Designing a minibinder for an Actinomyces NUDIX hydrolase

An arginine on a β-strand is the most distinctive residue of this site. It offers a binder both a positive charge and a long side chain to lie against, and acidic and aromatic residues share the neighborhood. The target is a NUDIX hydrolase from Actinomyces, and the binder is a 79-residue minibinder that meets it with its first two helices.

Target sequence: MSAHNWPRDAEGIPHRRAARVILFDEEDRVLLVRGHDADNPERSWWFTVGGGIEDGENARQCASRELFEETGIRLAPELLIGPIARRRAVFDFETVLARQDEEIFYARTHRQQLSDSRWTEEEQRVIDEYRWWDIHDFEAQSNDYEFYPTQLIELIRVCLDGWDGRTLVVE

Starting binder sequence: GYVDLSKLSYDEVIEFLRGLAAKVFAFSKELFQELQEKMMELAEAAKTSPELYAKRLAELQEFYERFEKLREARERARQ

In silico complex, binder last:
């Protein structure tokens, strides 16, 4: 993952807005992605589908667009529930410090085959895999993984129990 | 209870459709896909013209009524 082309804030630090979706299938498996630091490929972590918000779109539109581009899954922006969480991420990459303000939604889809045909060159370089995780398996192995948000398992449980309308702040 | 979508604001329609979508999702993959497509068409129509919006809303009203008949029939068959 790289922030070289992000706009700079007043302090010169790369800073962008992003939208994410915690996506479940009909068996309550969650779609997660694993990627690595472009400048230190041995460092990898699991995270949610999503990406930077573009001019002229809102967070729901962004999350829906990113989901389609990354996986081929079509999901109406209006069916995204949330934001269930906001995250002010600080990325300490090998060569750059960067910030990302995230809005996180959740949704459901029926399981379908994923497509990588629309991946950018950047995604092809830094994304390792997409996987539908059984949450019990992910939780049982969670000490072996770096993953974000750090409250990811808590957020997944909030979604599965029925979100109460309160937006959480996560890291 | 019966809902007449034409009497709701756009935001009220979307909130209603989110609730409907949860039921449709559990009922049929094919109907869920159809509903999603219609919701996206409605959202686009809302930015285009009141006439197109009304047409897309009527199509959603028909979808809702069809789904409720199917749901009631399945429920009745299980009793």

The arginine is R108 of the target. In the starting model, F25 on the binder's helix 1 lies against it and also touches the target's E26, T109 and H110. Farther along, binder residues I14, R18, Q36, M39 and M40 meet a target patch running from L75 to L79. The complexes here are computer models, and the verdicts on binding are read from those models, not from experiments. Each variant below is compared with the template, meaning the best design so far; a variant that improves on it becomes the next template.

What's the binding verdict on a variant with two mutations, Y to E at position 10 and M to H at position 39? Unfavorable: much weaker binding is predicted. On helix 1, the template's Y10 only grazes the target's E78, and E10 makes no lasting contact. On helix 2, H39 still touches the target's E78 and L79, as M39 did. The binder shifts on the surface, though, and R18 loses its hydrogen bond to the backbone of E78. One possible reason is that glutamate brings a negative charge toward the acidic E78, but the two mutations can't be separated. The starting design remains the template.

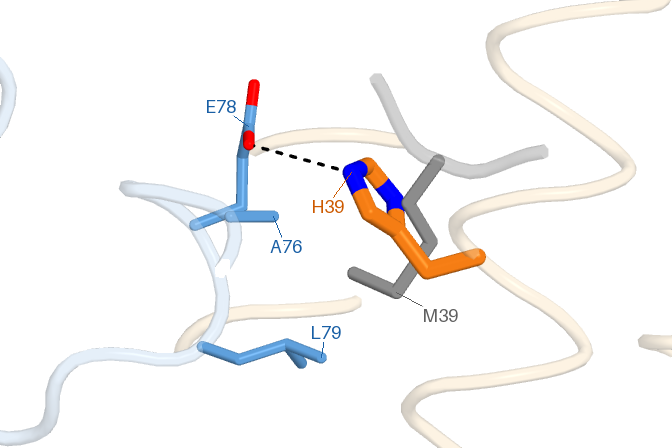
Old side chain in gray, new one in orange and target residues in blue: M to H at position 39, near the target's A76, E78 and L79. Each close-up shows one of several predicted models, with close polar atoms joined by dashes; the description keeps to bonds found in a majority of the models.

Is the mutation F to Y at position 32 likely to strengthen binding? No, it is probably neutral. F32 sits on helix 2 against the target's L79 and H110. Y32 keeps both contacts and adds a hydrogen bond to the backbone of R108. Tyrosine is still a large aromatic, which may be why so little changes, and the extra hydrogen bond earns no predicted gain. The template stays as it is.

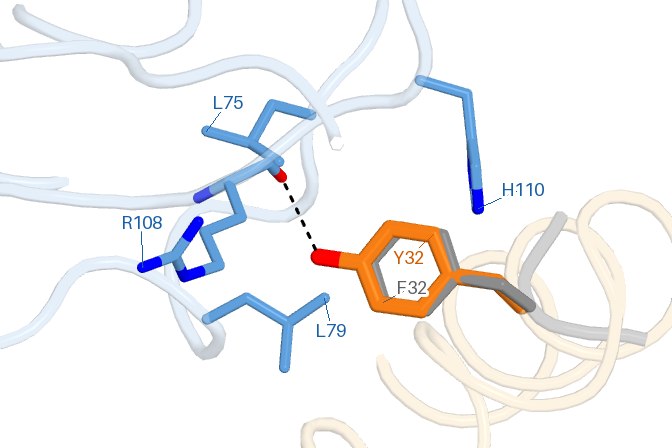
F to Y at position 32, with the target's L75, L79, R108 and H110.

Does Q to S at position 36 render the binder less effective at binding the target? No, the prediction is that it becomes more effective. Q36, on helix 2, touches the target's L75 and L79, and its side chain hydrogen-bonds to the backbone of A76. S36 is much smaller and keeps only the contact with L79. On paper that is a loss, so the listed contacts don't explain the improvement. What can be said is that a small side chain is accepted here. S36 is carried forward into the new template.

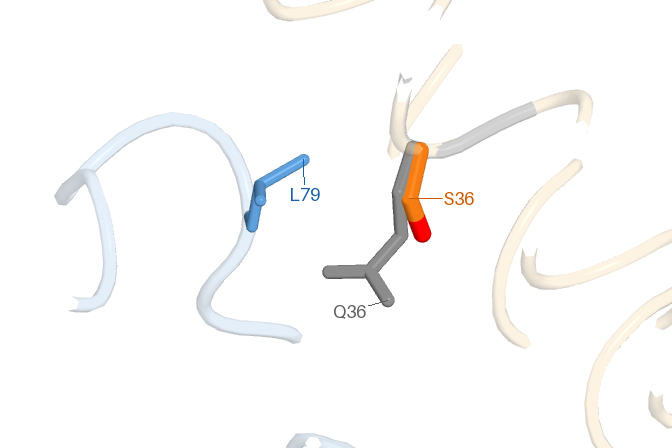
Q to S at position 36, with the old binder laid onto the new pose and the target's L79 shown.

Is binding to the target preserved in the variant that combines Y to P at position 10 with R to T at position 18? No, it's predicted to be greatly reduced. Both positions are on helix 1. In the template, R18 lies against the target's R60 and E78 and hydrogen-bonds to the backbone of P77 and E78. T18 has none of this and touches I81 instead. P10 loses the slight contact Y10 had with E78, and proline is a poor fit inside a helix. Either mutation could be responsible: the shorter, uncharged threonine probably can't replace arginine's reach, but this variant doesn't isolate it. The template is kept.

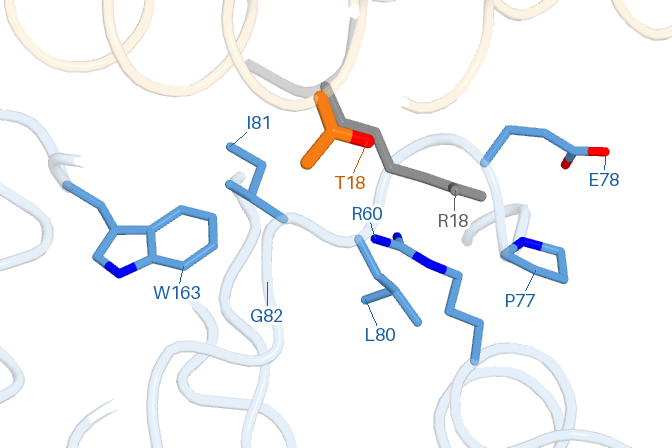
R to T at position 18, with the target's R60, P77, E78, L80, I81, G82 and W163.

Would you please tell me where the variant with G to M at position 19 and Q to F at position 33 stands relative to the template in terms of binding the target? Ahead of it, by prediction. Neither G19 on helix 1 nor Q33 on helix 2 has a lasting contact with the target. M19 now rests against W163 and G165, while F33 covers E26, R108, T109 and H110. Nearby, the binder's K29 comes into contact with the target's E27. Two idle positions have become nonpolar contacts, which likely helps, although the pair doesn't show how much each contributes. Both mutations enter the template.

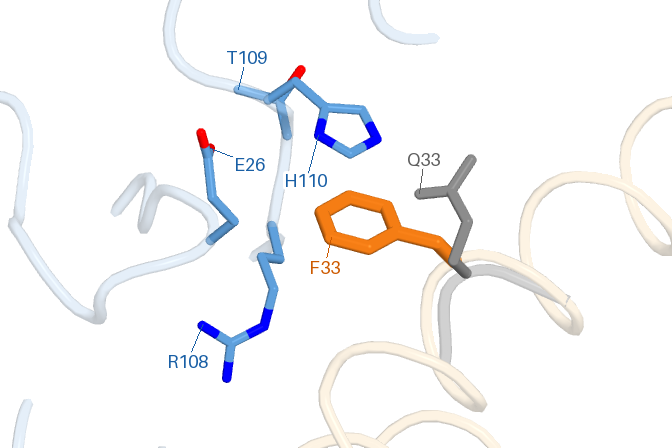
Q to F at position 33, with the target's E26, R108, T109 and H110.

Predict the consequence of K to T at position 29 for target engagement. Probably no change in engagement. K29, on helix 2, touches the target's E26, E27, D28 and R108. It forms a salt bridge with D28, but its positive charge also sits close to that of R108. T29 keeps contact with only E26 and R108. Perhaps losing the attraction to D28 is offset by losing the repulsion from R108. The template doesn't change.

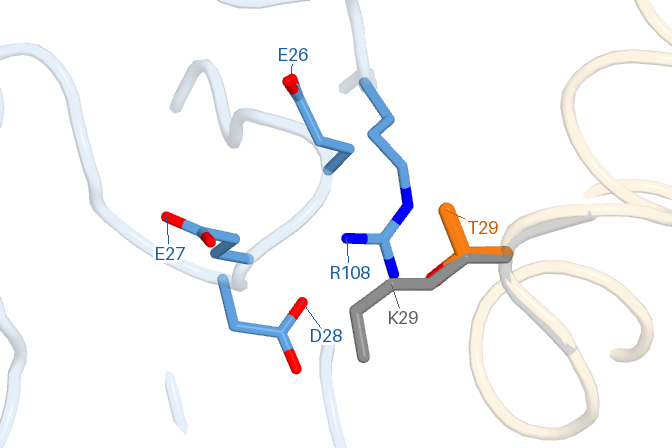
K to T at position 29, with the target's E26, E27, D28 and R108.

What's the binding verdict on I to T at position 14 together with F to K at position 25? Unfavorable: much weaker binding is predicted. Both residues are on helix 1. In the template, I14 touches the target's E78, and F25 lies among F24, Y106, R108, C159 and L160. With the two mutations, the model no longer places the binder reliably, so there are no new contacts to interpret. A lysine at position 25 would put a positive charge where an aromatic ring had been, close to R108, which is a plausible cause. The change at position 14 may contribute too. The template stands.

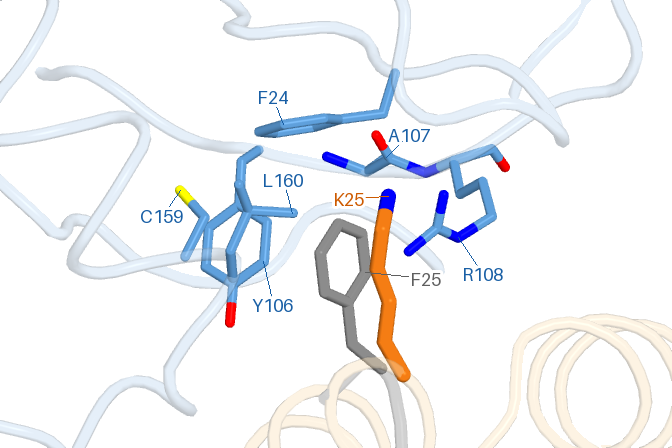
F to K at position 25, laid onto the earlier design's pose, with the target's F24, Y106, A107, R108, C159 and L160.

Is the pair F to W at position 33 and M to T at position 39 likely to strengthen binding? No, it's probably neutral. On helix 2, W33 meets the same four target residues as F33 did: E26, R108, T109 and H110. T39 still touches L79, as M39 did. Around them, K29 gains a hydrogen bond to the backbone of the target's E26 but leaves E27, and F32 leaves I81. Tryptophan is another large aromatic, so it probably does the same job at position 33. The template is retained.

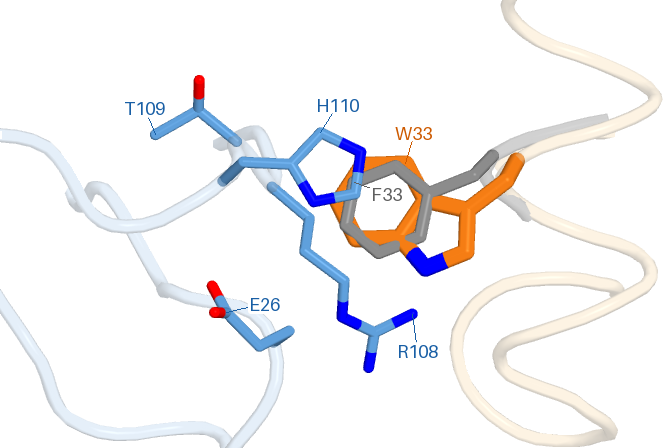
F to W at position 33, with the target's E26, R108, T109 and H110.

Does K to H at position 29 render the binder less effective at binding the target? Yes, it is predicted to be less effective. H29 hydrogen-bonds to D28, R108 and the backbone of E26, but the salt bridge to D28 is gone. That loss alone is a poor explanation, because T29 lacks the salt bridge too and comes out level. A likelier clue is on helix 1, where R18 loses its contact with E78 and its hydrogen bonds to the backbone of P77 and E78. The template keeps its lysine.

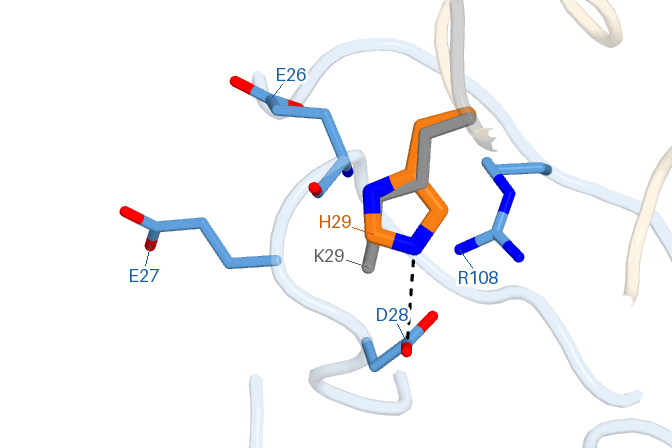
K to H at position 29, with the target's E26, E27, D28 and R108.

Is binding to the target preserved in the variant with E to I at position 15 and M to K at position 40? No, it's predicted to be reduced. E15, on helix 1, has only a faint contact with the target's R60, and I15 has none. On helix 2, M40 touches A76 and L79, while K40 keeps only L79. R18 again loses its hold on P77 and E78, although F25 gains contact with I81. Placing a charged lysine against nonpolar A76 and L79 is a plausible fault, but the mutation at position 15 can't be ruled out. The template is unchanged.

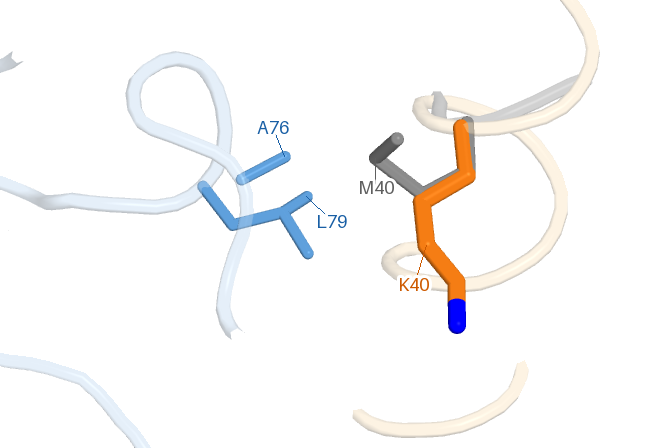
M to K at position 40, with the target's A76 and L79.

Would you please tell me where the variant with E to D at position 15 and K to R at position 29 stands relative to the template in terms of binding the target? Level with it, by prediction. D15 loses the faint contact with R60. R29 keeps the salt bridge with D28 and the contact with R108, and adds a hydrogen bond to the backbone of E26. Arginine carries the same positive charge as lysine, which probably explains why it substitutes so easily. The template carries on as before.

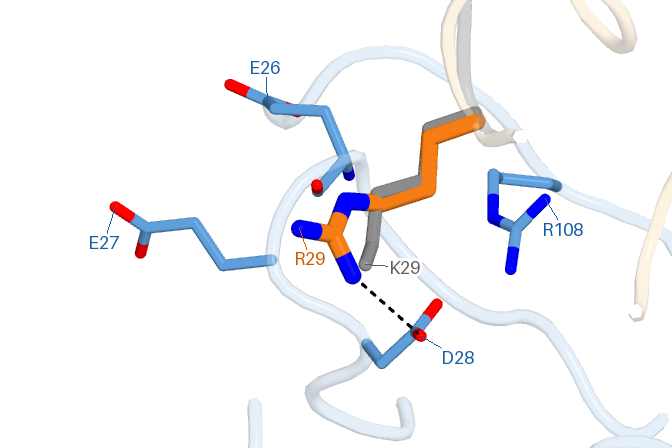
K to R at position 29, with the target's E26, E27, D28 and R108.

Predict the consequence of R to Y at position 18 and F to Y at position 25 for target engagement. Probably much weaker engagement. In the template, R18 holds the stretch from P77 to L80 through backbone hydrogen bonds, and F25 sits among F24, Y106, R108, C159 and L160. With both changed to tyrosine, the model gives no trustworthy placement. Tyrosine lacks arginine's charge at position 18 and adds a polar hydroxyl at position 25. Either could hurt, and the pair doesn't say which does. The template remains.

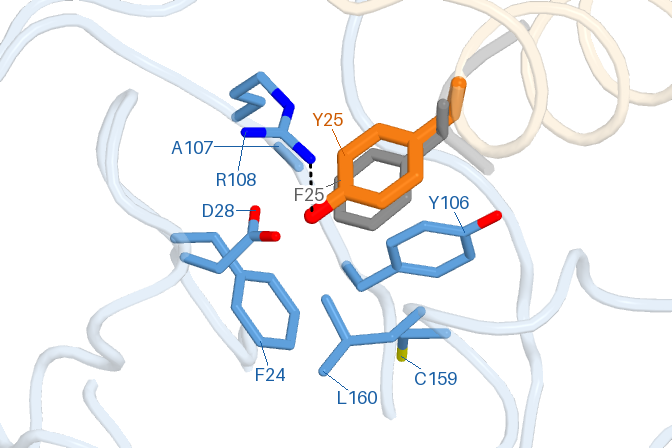
F to Y at position 25, with the target's F24, D28, Y106, A107, R108, C159 and L160.

What's the binding verdict on M to L at position 39? Unfavorable: weaker binding is predicted. M39, on helix 2, touches the target's L79. L39 does the same and reaches E78 as well, so its own contacts don't explain the loss. The difference appears at R18, which gives up its contact with E78 and its hydrogen bonds to the backbone of P77 and E78. Even a swap between similar nonpolar side chains may disturb a neighboring part of the interface. M39 stays in the template.

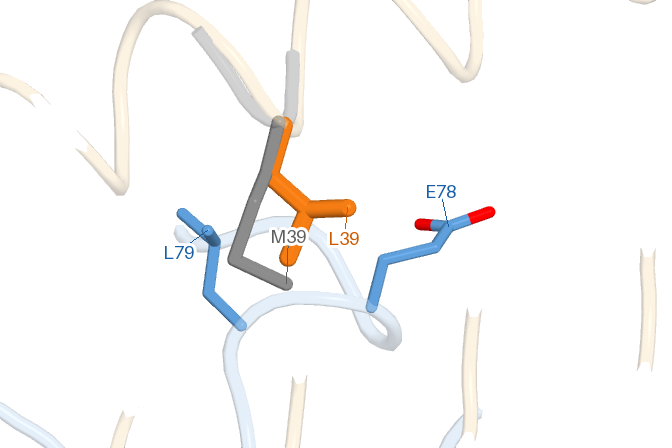
M to L at position 39, with the target's E78 and L79.

Is F to W at position 25 likely to strengthen binding? No, it probably weakens it. W25 still touches the target's F24, Y106 and R108 and gains I81 and A107, but it loses C159 and L160. Elsewhere, A21 loses I81, and K29 loses E26 and E27. Tryptophan is larger than phenylalanine, and its extra bulk may be more than this spot can take. The template holds.

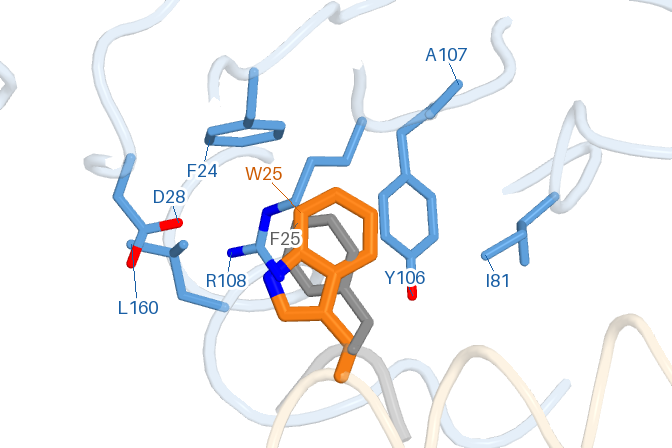
F to W at position 25, with the target's F24, D28, I81, Y106, A107, R108 and L160.

Does the pair F to W at position 32 and F to Q at position 33 render the binder less effective at binding the target? Yes, much less effective, by prediction. In the template, F32 touches I81 and R108, and F33 covers E26, R108, T109 and H110. In the variant the binder adopts a different pose: W32 lies against L75, T109 and H110, and Q33 has no lasting contact. Replacing the aromatic at position 33 with a polar side chain is a likely contributor, but W32 changes at the same time. The template is kept.

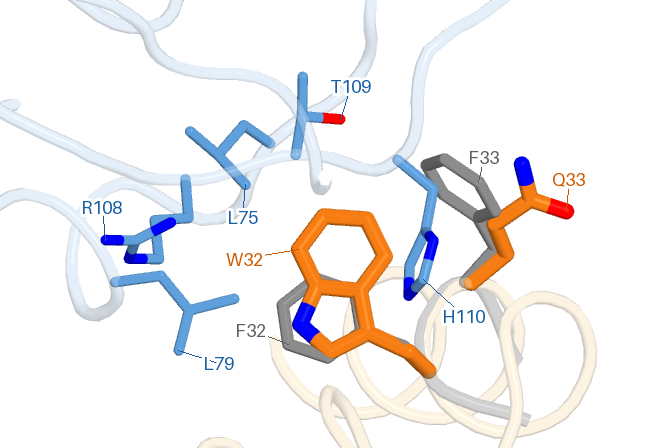
F to W at position 32 and F to Q at position 33, with the old binder laid onto the new pose and the target's L75, L79, R108, T109 and H110.

Is binding to the target preserved in the variant with A to E at position 26? Yes, it's predicted to be essentially preserved. The binder's A26, on helix 1, touches the target's D161. The new glutamate keeps that contact and adds G162. Its negative charge near the acidic D161 may cancel what the added contact offers. Alanine stays in the template.

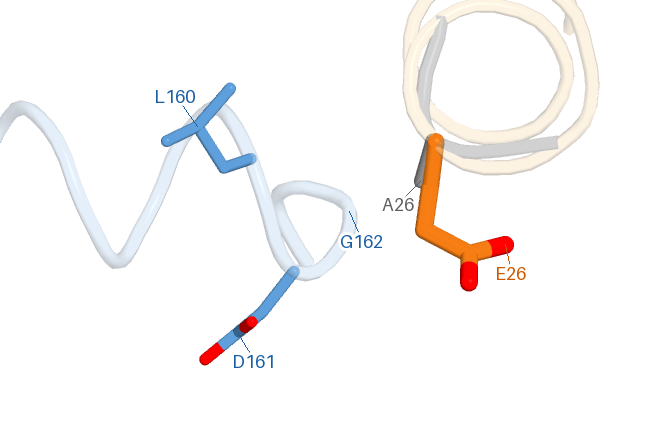
A to E at position 26 of the binder, with the target's L160, D161 and G162.

Would you please tell me where the variant with M to G at position 19 and K to F at position 29 stands relative to the template in terms of binding the target? Far behind it, by prediction. G19 gives up the contacts with W163 and G165. F29 touches E26, R108, T109 and H110 but has no salt bridge with D28. F25 gains I81 and A107, while R18 loses its contact with E78 and its hydrogen bonds to P77 and E78. Losing methionine's nonpolar contacts probably hurts, but F29 may share the blame. The template survives intact.

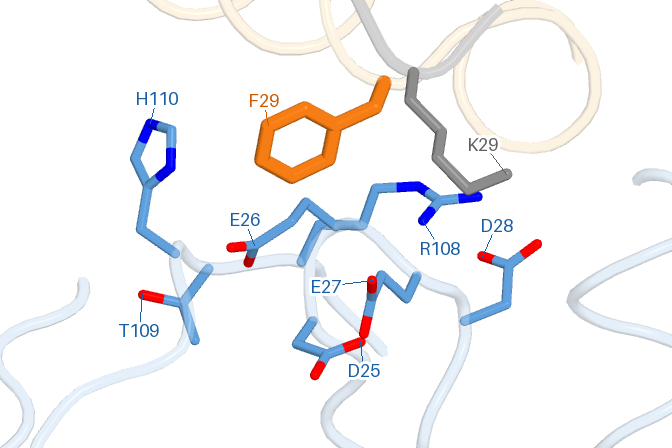
K to F at position 29, with the target's D25, E26, E27, D28, R108, T109 and H110.

The best design overall is therefore the starting binder with three mutations: G to M at position 19, Q to F at position 33 and Q to S at position 36. It is predicted to bind far better than the start.

Final binder sequence: GYVDLSKLSYDEVIEFLRMLAAKVFAFSKELFFELSEKMMELAEAAKTSPELYAKRLAELQEFYERFEKLREARERARQ

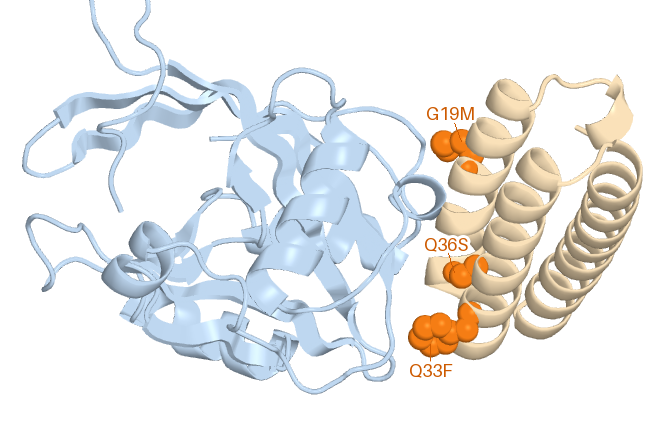
The whole final complex, with the target in pale blue, the binder in pale orange and the side chains that differ from the start as orange spheres.

What does this target want from a binder? The predictions favor a phenylalanine at position 25, set among F24, Y106, R108, C159 and L160. Tryptophan is weaker there, and lysine and tyrosine fail in pairs that leave their own share unclear. Position 33 calls for a large aromatic against E26, R108, T109 and H110: phenylalanine and tryptophan both serve, and glutamine appears only in weaker designs. At position 32, phenylalanine and tyrosine look equivalent in the starting design.

At position 18, arginine is the one to keep, for its hydrogen bonds to the backbone around P77 and E78. Its replacements were tried only alongside other mutations, but several weaker variants also lose those bonds. Position 19 favors methionine, against W163 and G165, though it was only ever changed in pairs. Methionine is also the safer choice at positions 39 and 40, near L79. Leucine at position 39 is weaker, while threonine is tolerated there alongside W33.

Position 36 favors a small serine, for reasons the contacts don't show. Position 29 is more forgiving: lysine, arginine and threonine come out level, but histidine is weaker. Position 26 accepts alanine or glutamate. Above all, avoid a positive charge in place of the aromatic facing R108, a charged side chain against A76 and L79, and any change that loosens R18, bearing in mind that the first two warnings rest on paired mutations.